A binder for this face of DivK has to solve two problems at once. Leucines and a tyrosine offer greasy surface, which rewards nonpolar side chains that shut out water. Threaded among them are arginines and acids, which lose their water when covered and want a partner of opposite charge in return. A binder that is all grease or all charge serves only half of the site.

The target is DivK, a bacterial response regulator that helps control polar differentiation. The binder is a nanobody, which reaches it with three loops: CDR1, CDR2 and CDR3. Structures and outcomes alike are computed, and no laboratory measurement of affinity stands behind them.

Target, DivK: MGRRLLLVEDDERSRRLLVDVLGYYGFEVVSVGSGEEAIEVARRSLPDAALLDIQLPGISGFEVLAALRSMQGTDRLPILAVTASVMHEERARILEAGFDAYVPKPVNIRELTELLQRLLPESGPHDRG

Binder, starting nanobody: EVKLVESGGGLVQPGGSLRLSCAASGSISSLVEVGWYRQTPGKQRDLVADITKRGRINYGDSVKGRFTISRDNTKNTVYLQMNSLKPEDTAVYYCYGFSPDFHDYWGQGTQVTVSS

The two are predicted to dock like this:
């Protein structure tokens, strides 16, 4: 059983690359290009984790976070931010808003997959939580 | 930067209990996970327990059911309640934290000795 990851990234090329690479690492990726679409997808079926670009056209990653946290069953849902900012204040703001971690751009796949592994329960047919 | 300082180790008889505390400088809420590892001489550090910001807990197989990890964000402290202690629990216990910047933080360790 694969772990379902909701990916929210407005740049189509970046989104397609991340879907392919994360799929290689065993994730079932549902990807969307906007925050509004992300909320719709999550409302229909909650993912096991979400990766949100902070800067999105329309509603921001912070607004998507707030919407996801308002849904039933999301108390333990890991939600990670993707950010271009290296500034300490922005990273602190991301964590204070309720993101569980952040990944700077350009996305380092080893770092992202390690964060996901630490934040998600063990997967596979022999998982023990 | 985060500094971790353990306390509560000591000598205890088999079947006894100890409570370890780990005080952090800086907010433990900024860490992806915090927890405890232990090491006996000549062996690698083994996971005892960890806990994420959202409350996801993992225990090492040998301590499951006997040890309980908890965190108090207000006091910026992580606890390990160790019950039904056995001689094989004898080790140096290290507080551990992992940051979103991929920094590992380790305390200096506190000795726990279980001996009759």
């Amino acid at each position: 059983m694969g772990r379902r990851l909701l990916l929210v990234e407005d740049d189509e090329r970046s989104r397609r690359l991340l879907v392919d690479v994360l799929g290689y690492y065993g994730f079932e990726v549902v990807s969307v290009g906007s925050g509004e679409e992300a909320i719709e997808v999550a409302r229909r079926s909650l993912p096991d984790a979400a990766l949100l670009d902070i800067q999105l056209p329309g509603i921001s990653g912070f607004e998507v976070l707030a919407a996801l946290r308002s849904m039933q069953g999301t108390d333990r849902l890991p939600i990670l931010a993707v950010t271009a900012s290296v500034m300490h204040e922005e990273r602190a703001r991301i964590l204070e808003a309720g993101f569980d971690a952040y990944v700077p751009k350009p996305v380092n796949i080893r770092e992202l997959t390690e964060l996901l592994q630490r934040l998600l329960p063990e997967s596979g047919p022999h998982d023990r939580g | 930067e985060v500094k971790l300082v353990e306390s509560g180790g000591g000598l205890v008889q088999p079947g006894g209990s100890l409570r370890l505390s780990c005080a952090a400088s800086g907010s433990i809420s900024s860490l992806v996970e915090v927890g405890w590892y232990r090491q006996t001489p000549g062996k690698q550090r083994d996971l005892v327990a960890d806990i994420t910001k959202r409350g996801r807990i993992n225990y090492g197989d040998s301590v499951k059911g006997r040890f309980t990890i908890s965190r108090d964000n207000t006091k910026n402290t992580v606890y390990l309640q160790m019950n039904s202690l056995k001689p094989e629990d004898t080790a140096v216990y290290y507080c551990y934290g992992f940051s979103p910047d991929f920094h590992d933080y380790w305390g200096q360790g506190t000795q726990v000795t279980v001996s009759s």

Numbering simply runs along each chain as shown. The starting design is the first parent; a variant replaces it only if it is predicted to bind better.

### E33I and P100A

Carrying E33I in CDR1 and P100A in CDR3, the binder is predicted to form a far weaker interaction with the target than the parent does. In the parent, E33 makes a salt bridge with target R118, while P100 rests against target L95 and Y102. The variant has no reliable modelled pose, so its new contacts can't be read. Isoleucine cannot pair with an arginine's charge, which may contribute, but the two mutations can't be separated. The parent stays.

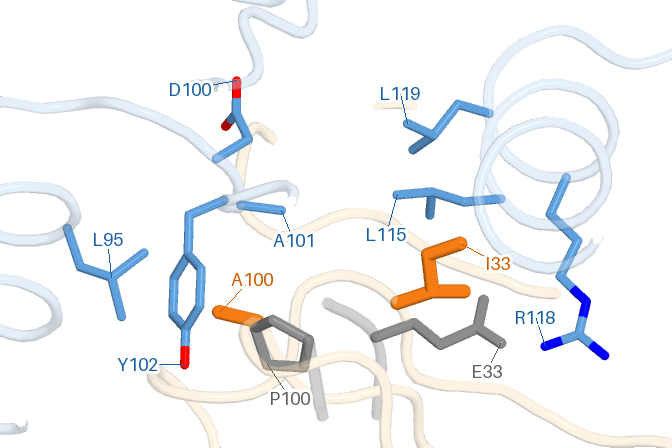
The E33I and P100A mutations near target L95, Y102 and R118, with old side chains in gray, new ones in orange and target residues in blue. Here and below, any dashes link polar atoms that lie close in one sampled model; the text goes by what most predictions agree on, which may be fewer bonds.

### R56N, Y96N and F98G

The variant with R56N in CDR2 and Y96N and F98G in CDR3, modelled in complex with the target, is seemingly a much weaker binder. The parent's R56 lies against target P121, its Y96 hydrogen-bonds to target R118, and its F98 covers that same arginine. All three replacements are smaller, so lost coverage is a plausible reason. The model offers no trustworthy pose to confirm it, and the parent is kept.

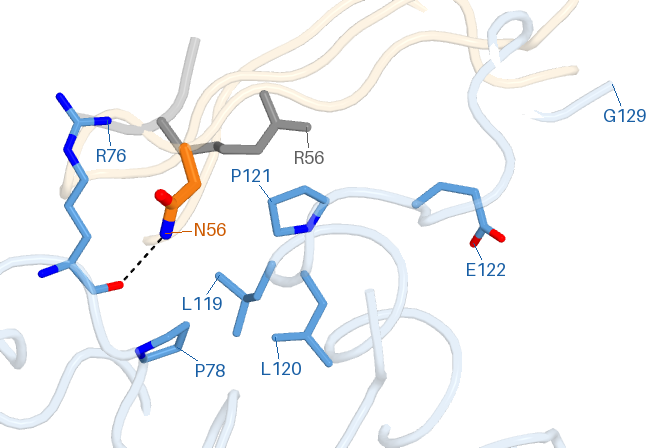
The R56N mutation, with target L119, L120, P121 and E122 among the residues drawn.

### S30A, Y96R and D101W

Against the parent, the variant with S30A in CDR1 and Y96R and D101W in CDR3 loses on predicted affinity, by a wide margin. S30 has only a glancing contact with target L95. Y96 hydrogen-bonds to target R118, and D101 forms a salt bridge with target R91 and a hydrogen bond to target Y102. Y96R sets a positive charge where the target is already positive, and D101W removes a negative one, so poorer charge matching probably matters. No dependable pose shows which mutation costs most. The parent is unchanged.

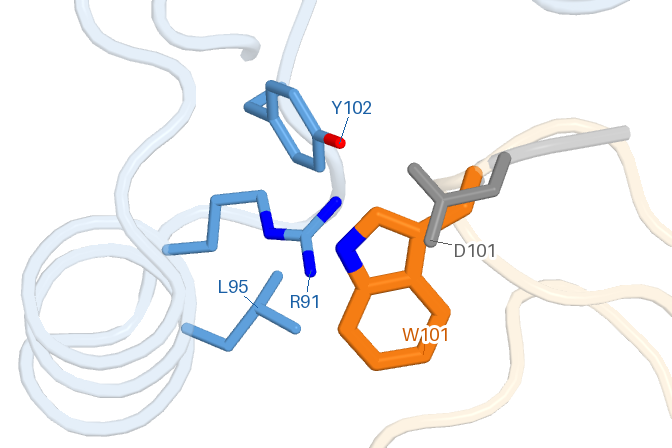
The D101W mutation beside target R91, L95 and Y102.

### I57Q and F98A

Following I57Q in CDR2 and F98A in CDR3, predicted binding to the target is greatly reduced. I57 has no steady contact with the target, whereas F98 lies over target R118. Alanine is too small to cover much of that arginine, which may explain part of the loss, though I57Q could also contribute. The variant's pose is too uncertain to settle the matter, and the parent remains.

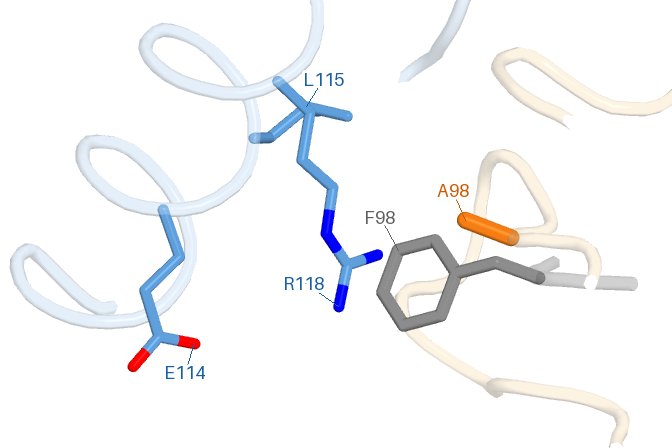
The F98A mutation near target E114, L115 and R118.

### E33D and H103I

If I had to sum up E33D in CDR1 with H103I in CDR3 in a word, it'd be better, as far as the prediction goes. D33 keeps the salt bridge with target R118, and neighboring V32 now touches that arginine too. On the other side of the ledger, K53 drops its hydrogen bond to the backbone of target F99. Residue 103 has no steady target contact before or after. Aspartate keeps the negative charge in a shorter side chain, which may suit this spot, but the gain belongs to the pair. Both mutations carry forward in the new parent.

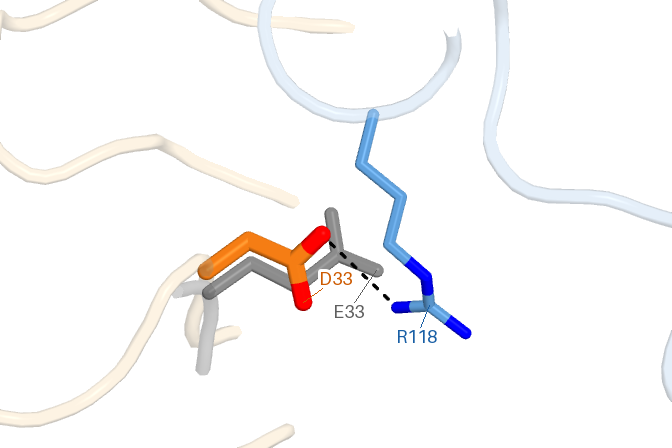
The E33D mutation facing target R118.

### P100R

Carrying P100R in CDR3, the binder is predicted to form a far weaker interaction with the target than the parent does. P100 sits against target L95, A101 and Y102, a largely nonpolar setting. Arginine brings both bulk and a positive charge, and either could be unwelcome there. This mutation stands alone, so the predicted loss is its own, although the variant has no reliable pose to show how it arises. The parent stays.

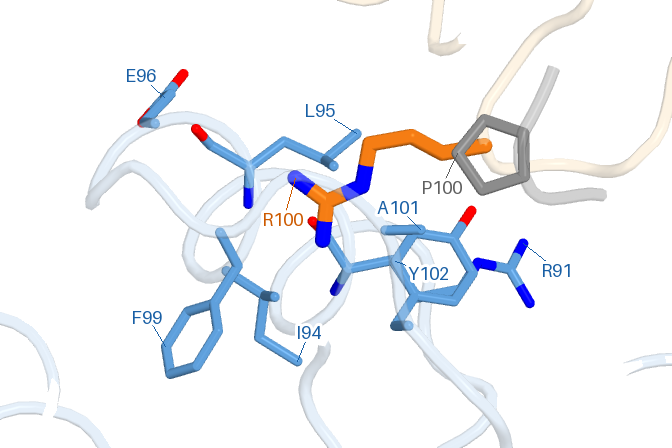
The P100R variant laid onto the earlier design's pose, with target R91, L95, A101 and Y102 among the residues drawn.

### F98L and D101S

The variant with F98L and D101S, both in CDR3, is seemingly a much weaker binder when modelled in complex with the target. F98 covers target R118, while D101 pairs with target R91 and hydrogen-bonds to target Y102. Serine is polar but uncharged, so it can't replace the salt bridge, a likely contributor to the loss. Leucine's share is unknown, since no pose can be trusted. The parent is retained.

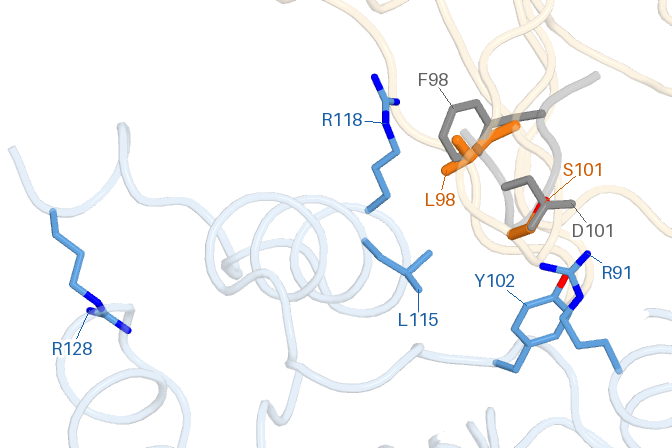
The F98L and D101S mutations, with target R91, Y102, L115 and R118 among the residues drawn.

### D33T

Against the parent, the D33T variant loses on predicted affinity, plainly though not drastically. In CDR1, D33 makes a salt bridge with target R118; T33 only grazes that arginine. K53 regains its hydrogen bond to the backbone of target F99, but that evidently doesn't make up the difference. With a single mutation to consider, the missing negative charge is the likeliest reason. D33 remains in the parent.

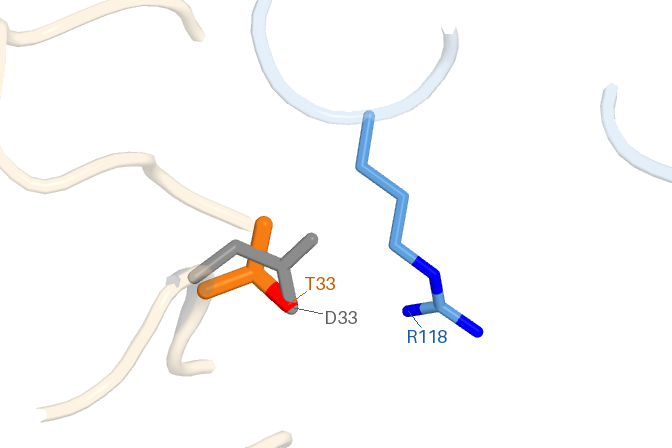
The D33T mutation at target R118.

### K53L, N58V and F98D

Following K53L and N58V in CDR2 and F98D in CDR3, predicted binding to the target is greatly reduced. K53 hydrogen-bonds to the backbone of target L95, N58 makes slight contact at the edge of the site, and F98 lies over target R118. Leucine's side chain can't form the hydrogen bond that lysine's does, which may account for some of the loss. F98D does bring a negative charge towards an arginine, yet the combination still fares badly. Without a dependable pose, the blame can't be divided, and the parent holds.

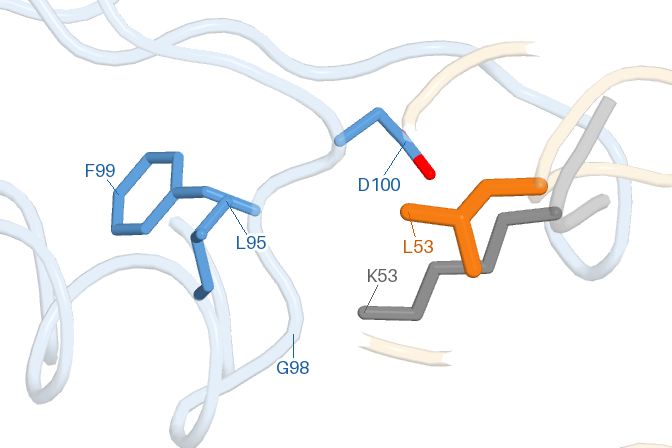
The K53L variant laid onto the earlier design's pose, with target L95, G98, F99 and D100.

### G55R, P100Y and D101K

If I had to sum up G55R in CDR2 with P100Y and D101K in CDR3 in a word, it'd be worse, and the predicted gap is large. G55 forms a hydrogen bond from its own backbone to target R76, P100 touches target L95, A101 and Y102, and D101 pairs with target R91. D101K swaps attraction to R91 for likely repulsion, a reasonable suspect. The other two mutations add bulk and may also hurt, but the modelled pose is too unsure to tell. The parent is unchanged.

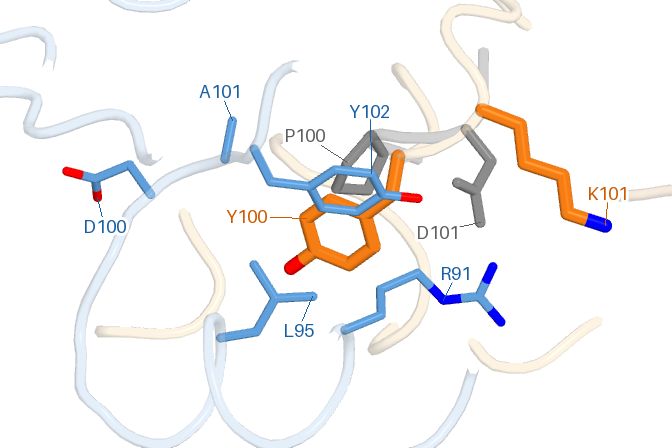
The P100Y and D101K mutations near target R91, L95, A101 and Y102.

### F102M

Carrying F102M in CDR3, the binder is predicted to form a far weaker interaction with the target than the parent does. F102 nestles against target E111, E114 and L115. Methionine is also nonpolar, so greasiness alone doesn't seem to be enough; the loss of the flat aromatic ring is the likelier reason. The mutation acts alone, but its contacts can't be read from so uncertain a pose. F102 stays in the parent.

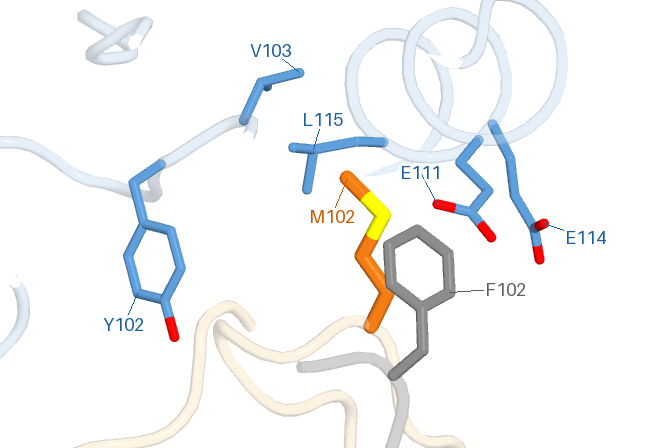
The F102M mutation near target E111, E114 and L115.

### D50Y

The D50Y variant, modelled in complex with the target, is seemingly a weaker binder. That is surprising from the contacts. D50, in CDR2, has no steady contact with the target, while Y50 reaches target R118 and P125 and hydrogen-bonds to the backbone of R118. K53 also gains a hydrogen bond to the backbone of target F99. The one listed loss is P100's contact with target A101, which hardly seems to account for the result. The contacts leave this one unexplained, and the parent keeps D50.

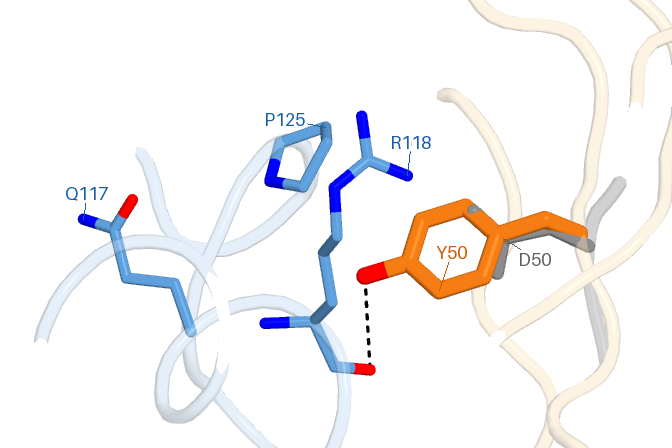
The D50Y mutation with target Q117, R118 and P125.

### F98Y, D101T and F102L

Against the parent, the variant with F98Y, D101T and F102L, all in CDR3, loses heavily on predicted affinity. F98 covers target R118, D101 pairs with target R91, and F102 rests against target E111, E114 and L115. Threonine has no charge to offer R91, and leucine has no aromatic ring, so either change could weaken the interface. F98Y keeps its ring, and its effect can't be isolated. No reliable pose emerges, and the parent stays.

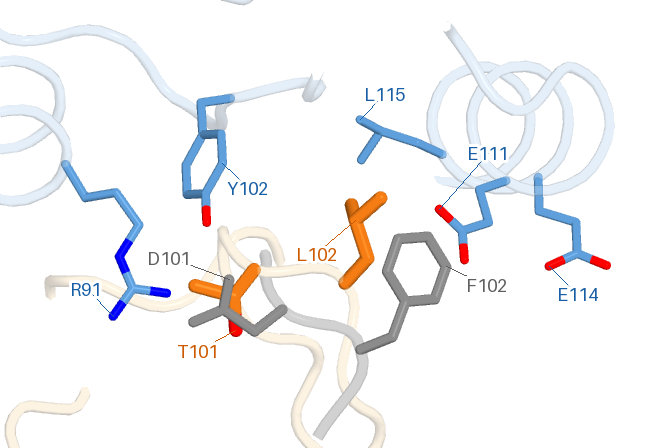
The D101T and F102L mutations near target R91, Y102, E111, E114 and L115.

### G55N, Y96I and P100V

Following G55N in CDR2 and Y96I and P100V in CDR3, predicted binding to the target is greatly reduced. This time the new contacts can be read. N55 keeps the backbone hydrogen bond to target R76, and V100 keeps proline's contacts with target L95, A101 and Y102. I96, however, has no steady contact where Y96 hydrogen-bonded to target R118, and the unmutated D101 loses its salt bridge with target R91. New hydrogen bonds from K53 and R54 to the target's backbone don't compensate. Losing two polar links to arginines is the likely reason, and the parent remains.

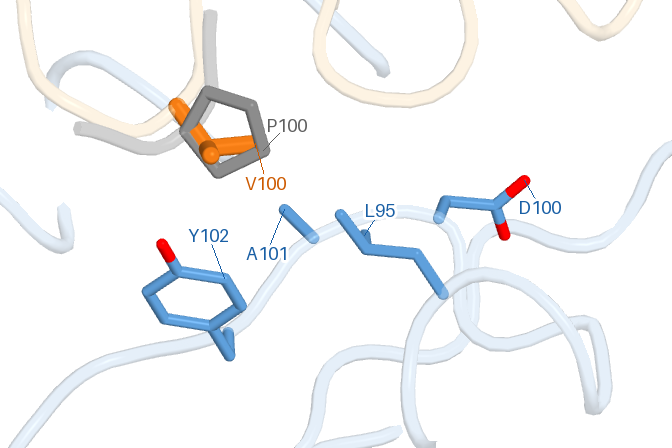
The P100V mutation, in the variant with G55N and Y96I, near target L95, D100, A101 and Y102.

### S29R, P100V and D104E

If I had to sum up S29R in CDR1 with P100V and D104E in CDR3 in a word, it'd be better, by the model's prediction. S29 has no steady target contact, but R29 reaches target L95 and E96, where its positive charge suits the glutamate. V100 again holds proline's contacts with target L95, A101 and Y102, while residue 104 touches nothing steadily before or after. R54 gains a hydrogen bond to the backbone of target D75, and T52 loses its contact with target L119. R29 offers the clearest new chemistry, but the three mutations share the credit. All are carried into the new parent.

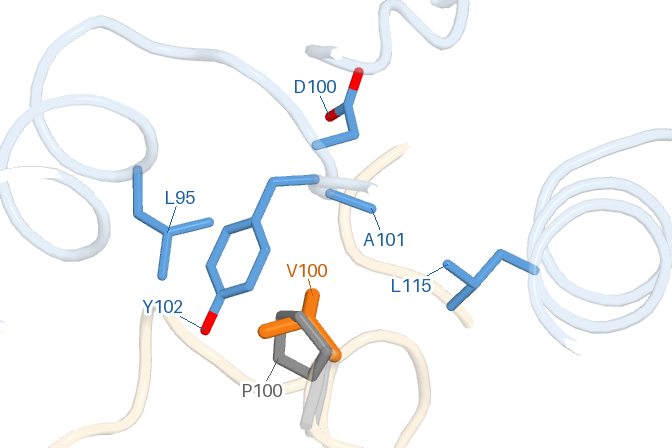
The P100V mutation, in the variant with S29R and D104E, near target L95, A101, Y102 and L115.

### N58K

Carrying N58K in CDR2, the binder is predicted to form a stronger interaction with the target than the parent does. N58 makes only slight contact with target R128. K58 hydrogen-bonds to the backbone of target Q117 and lies against target E122. A longer, positively charged side chain beside a glutamate is a sensible reason for the gain, and here the mutation stands alone. N58K joins the design.

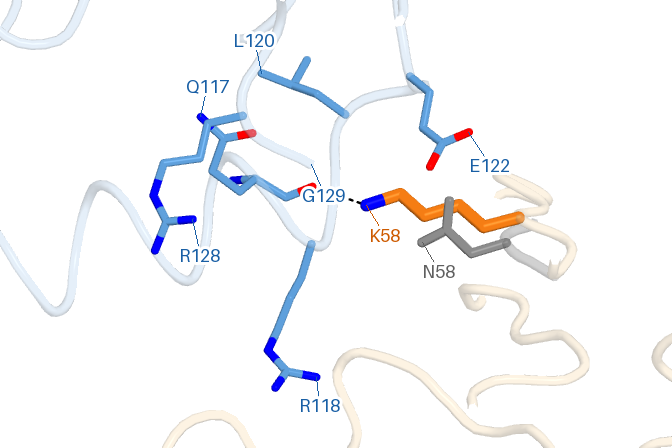
The N58K mutation, with target Q117, E122 and R128 among the residues drawn.

### What this target wants from a binder

This variant is the overall best, predicted to bind far better than the starting design. It carries S29R, E33D, N58K, P100V, H103I and D104E.

Binder, final design: EVKLVESGGGLVQPGGSLRLSCAASGSIRSLVDVGWYRQTPGKQRDLVADITKRGRIKYGDSVKGRFTISRDNTKNTVYLQMNSLKPEDTAVYYCYGFSVDFIEYWGQGTQVTVSS

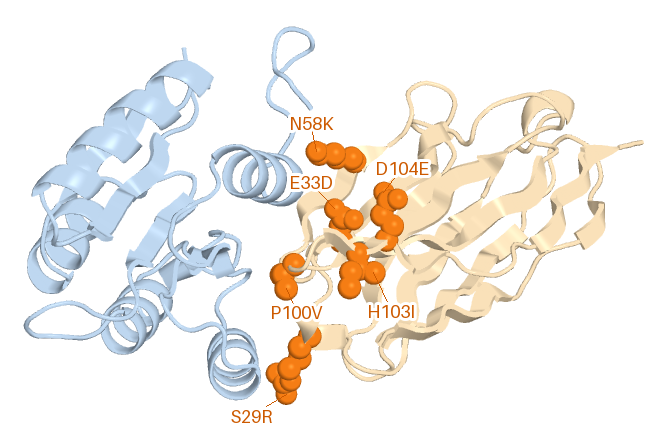
The whole final complex, with the target in pale blue, the binder in pale orange and the side chains that differ from the start as orange spheres.

The predictions favor answering the target's arginines with negative charge. Binder position 33 wants an acid for R118: D33T alone is predicted to weaken binding. Position 101 seems to want its aspartate for R91, since tryptophan, serine, lysine and threonine all appear in much weaker variants, though always in company.

At position 102, keep phenylalanine against E111, E114 and L115; even methionine alone is predicted to be costly. F98 and Y96, which both meet R118, also look worth keeping, but every test of them came with other mutations. Position 100 accepts proline or valine beside L95, A101 and Y102, and arginine should be avoided there.

Around the edge, positive side chains can find acids: K58 near E122, R29 near E96, and the unaltered R54, which pairs with D100. Only K58 has its benefit isolated. Finally, D50Y warns against simply counting contacts: it adds several, yet is predicted to bind less well.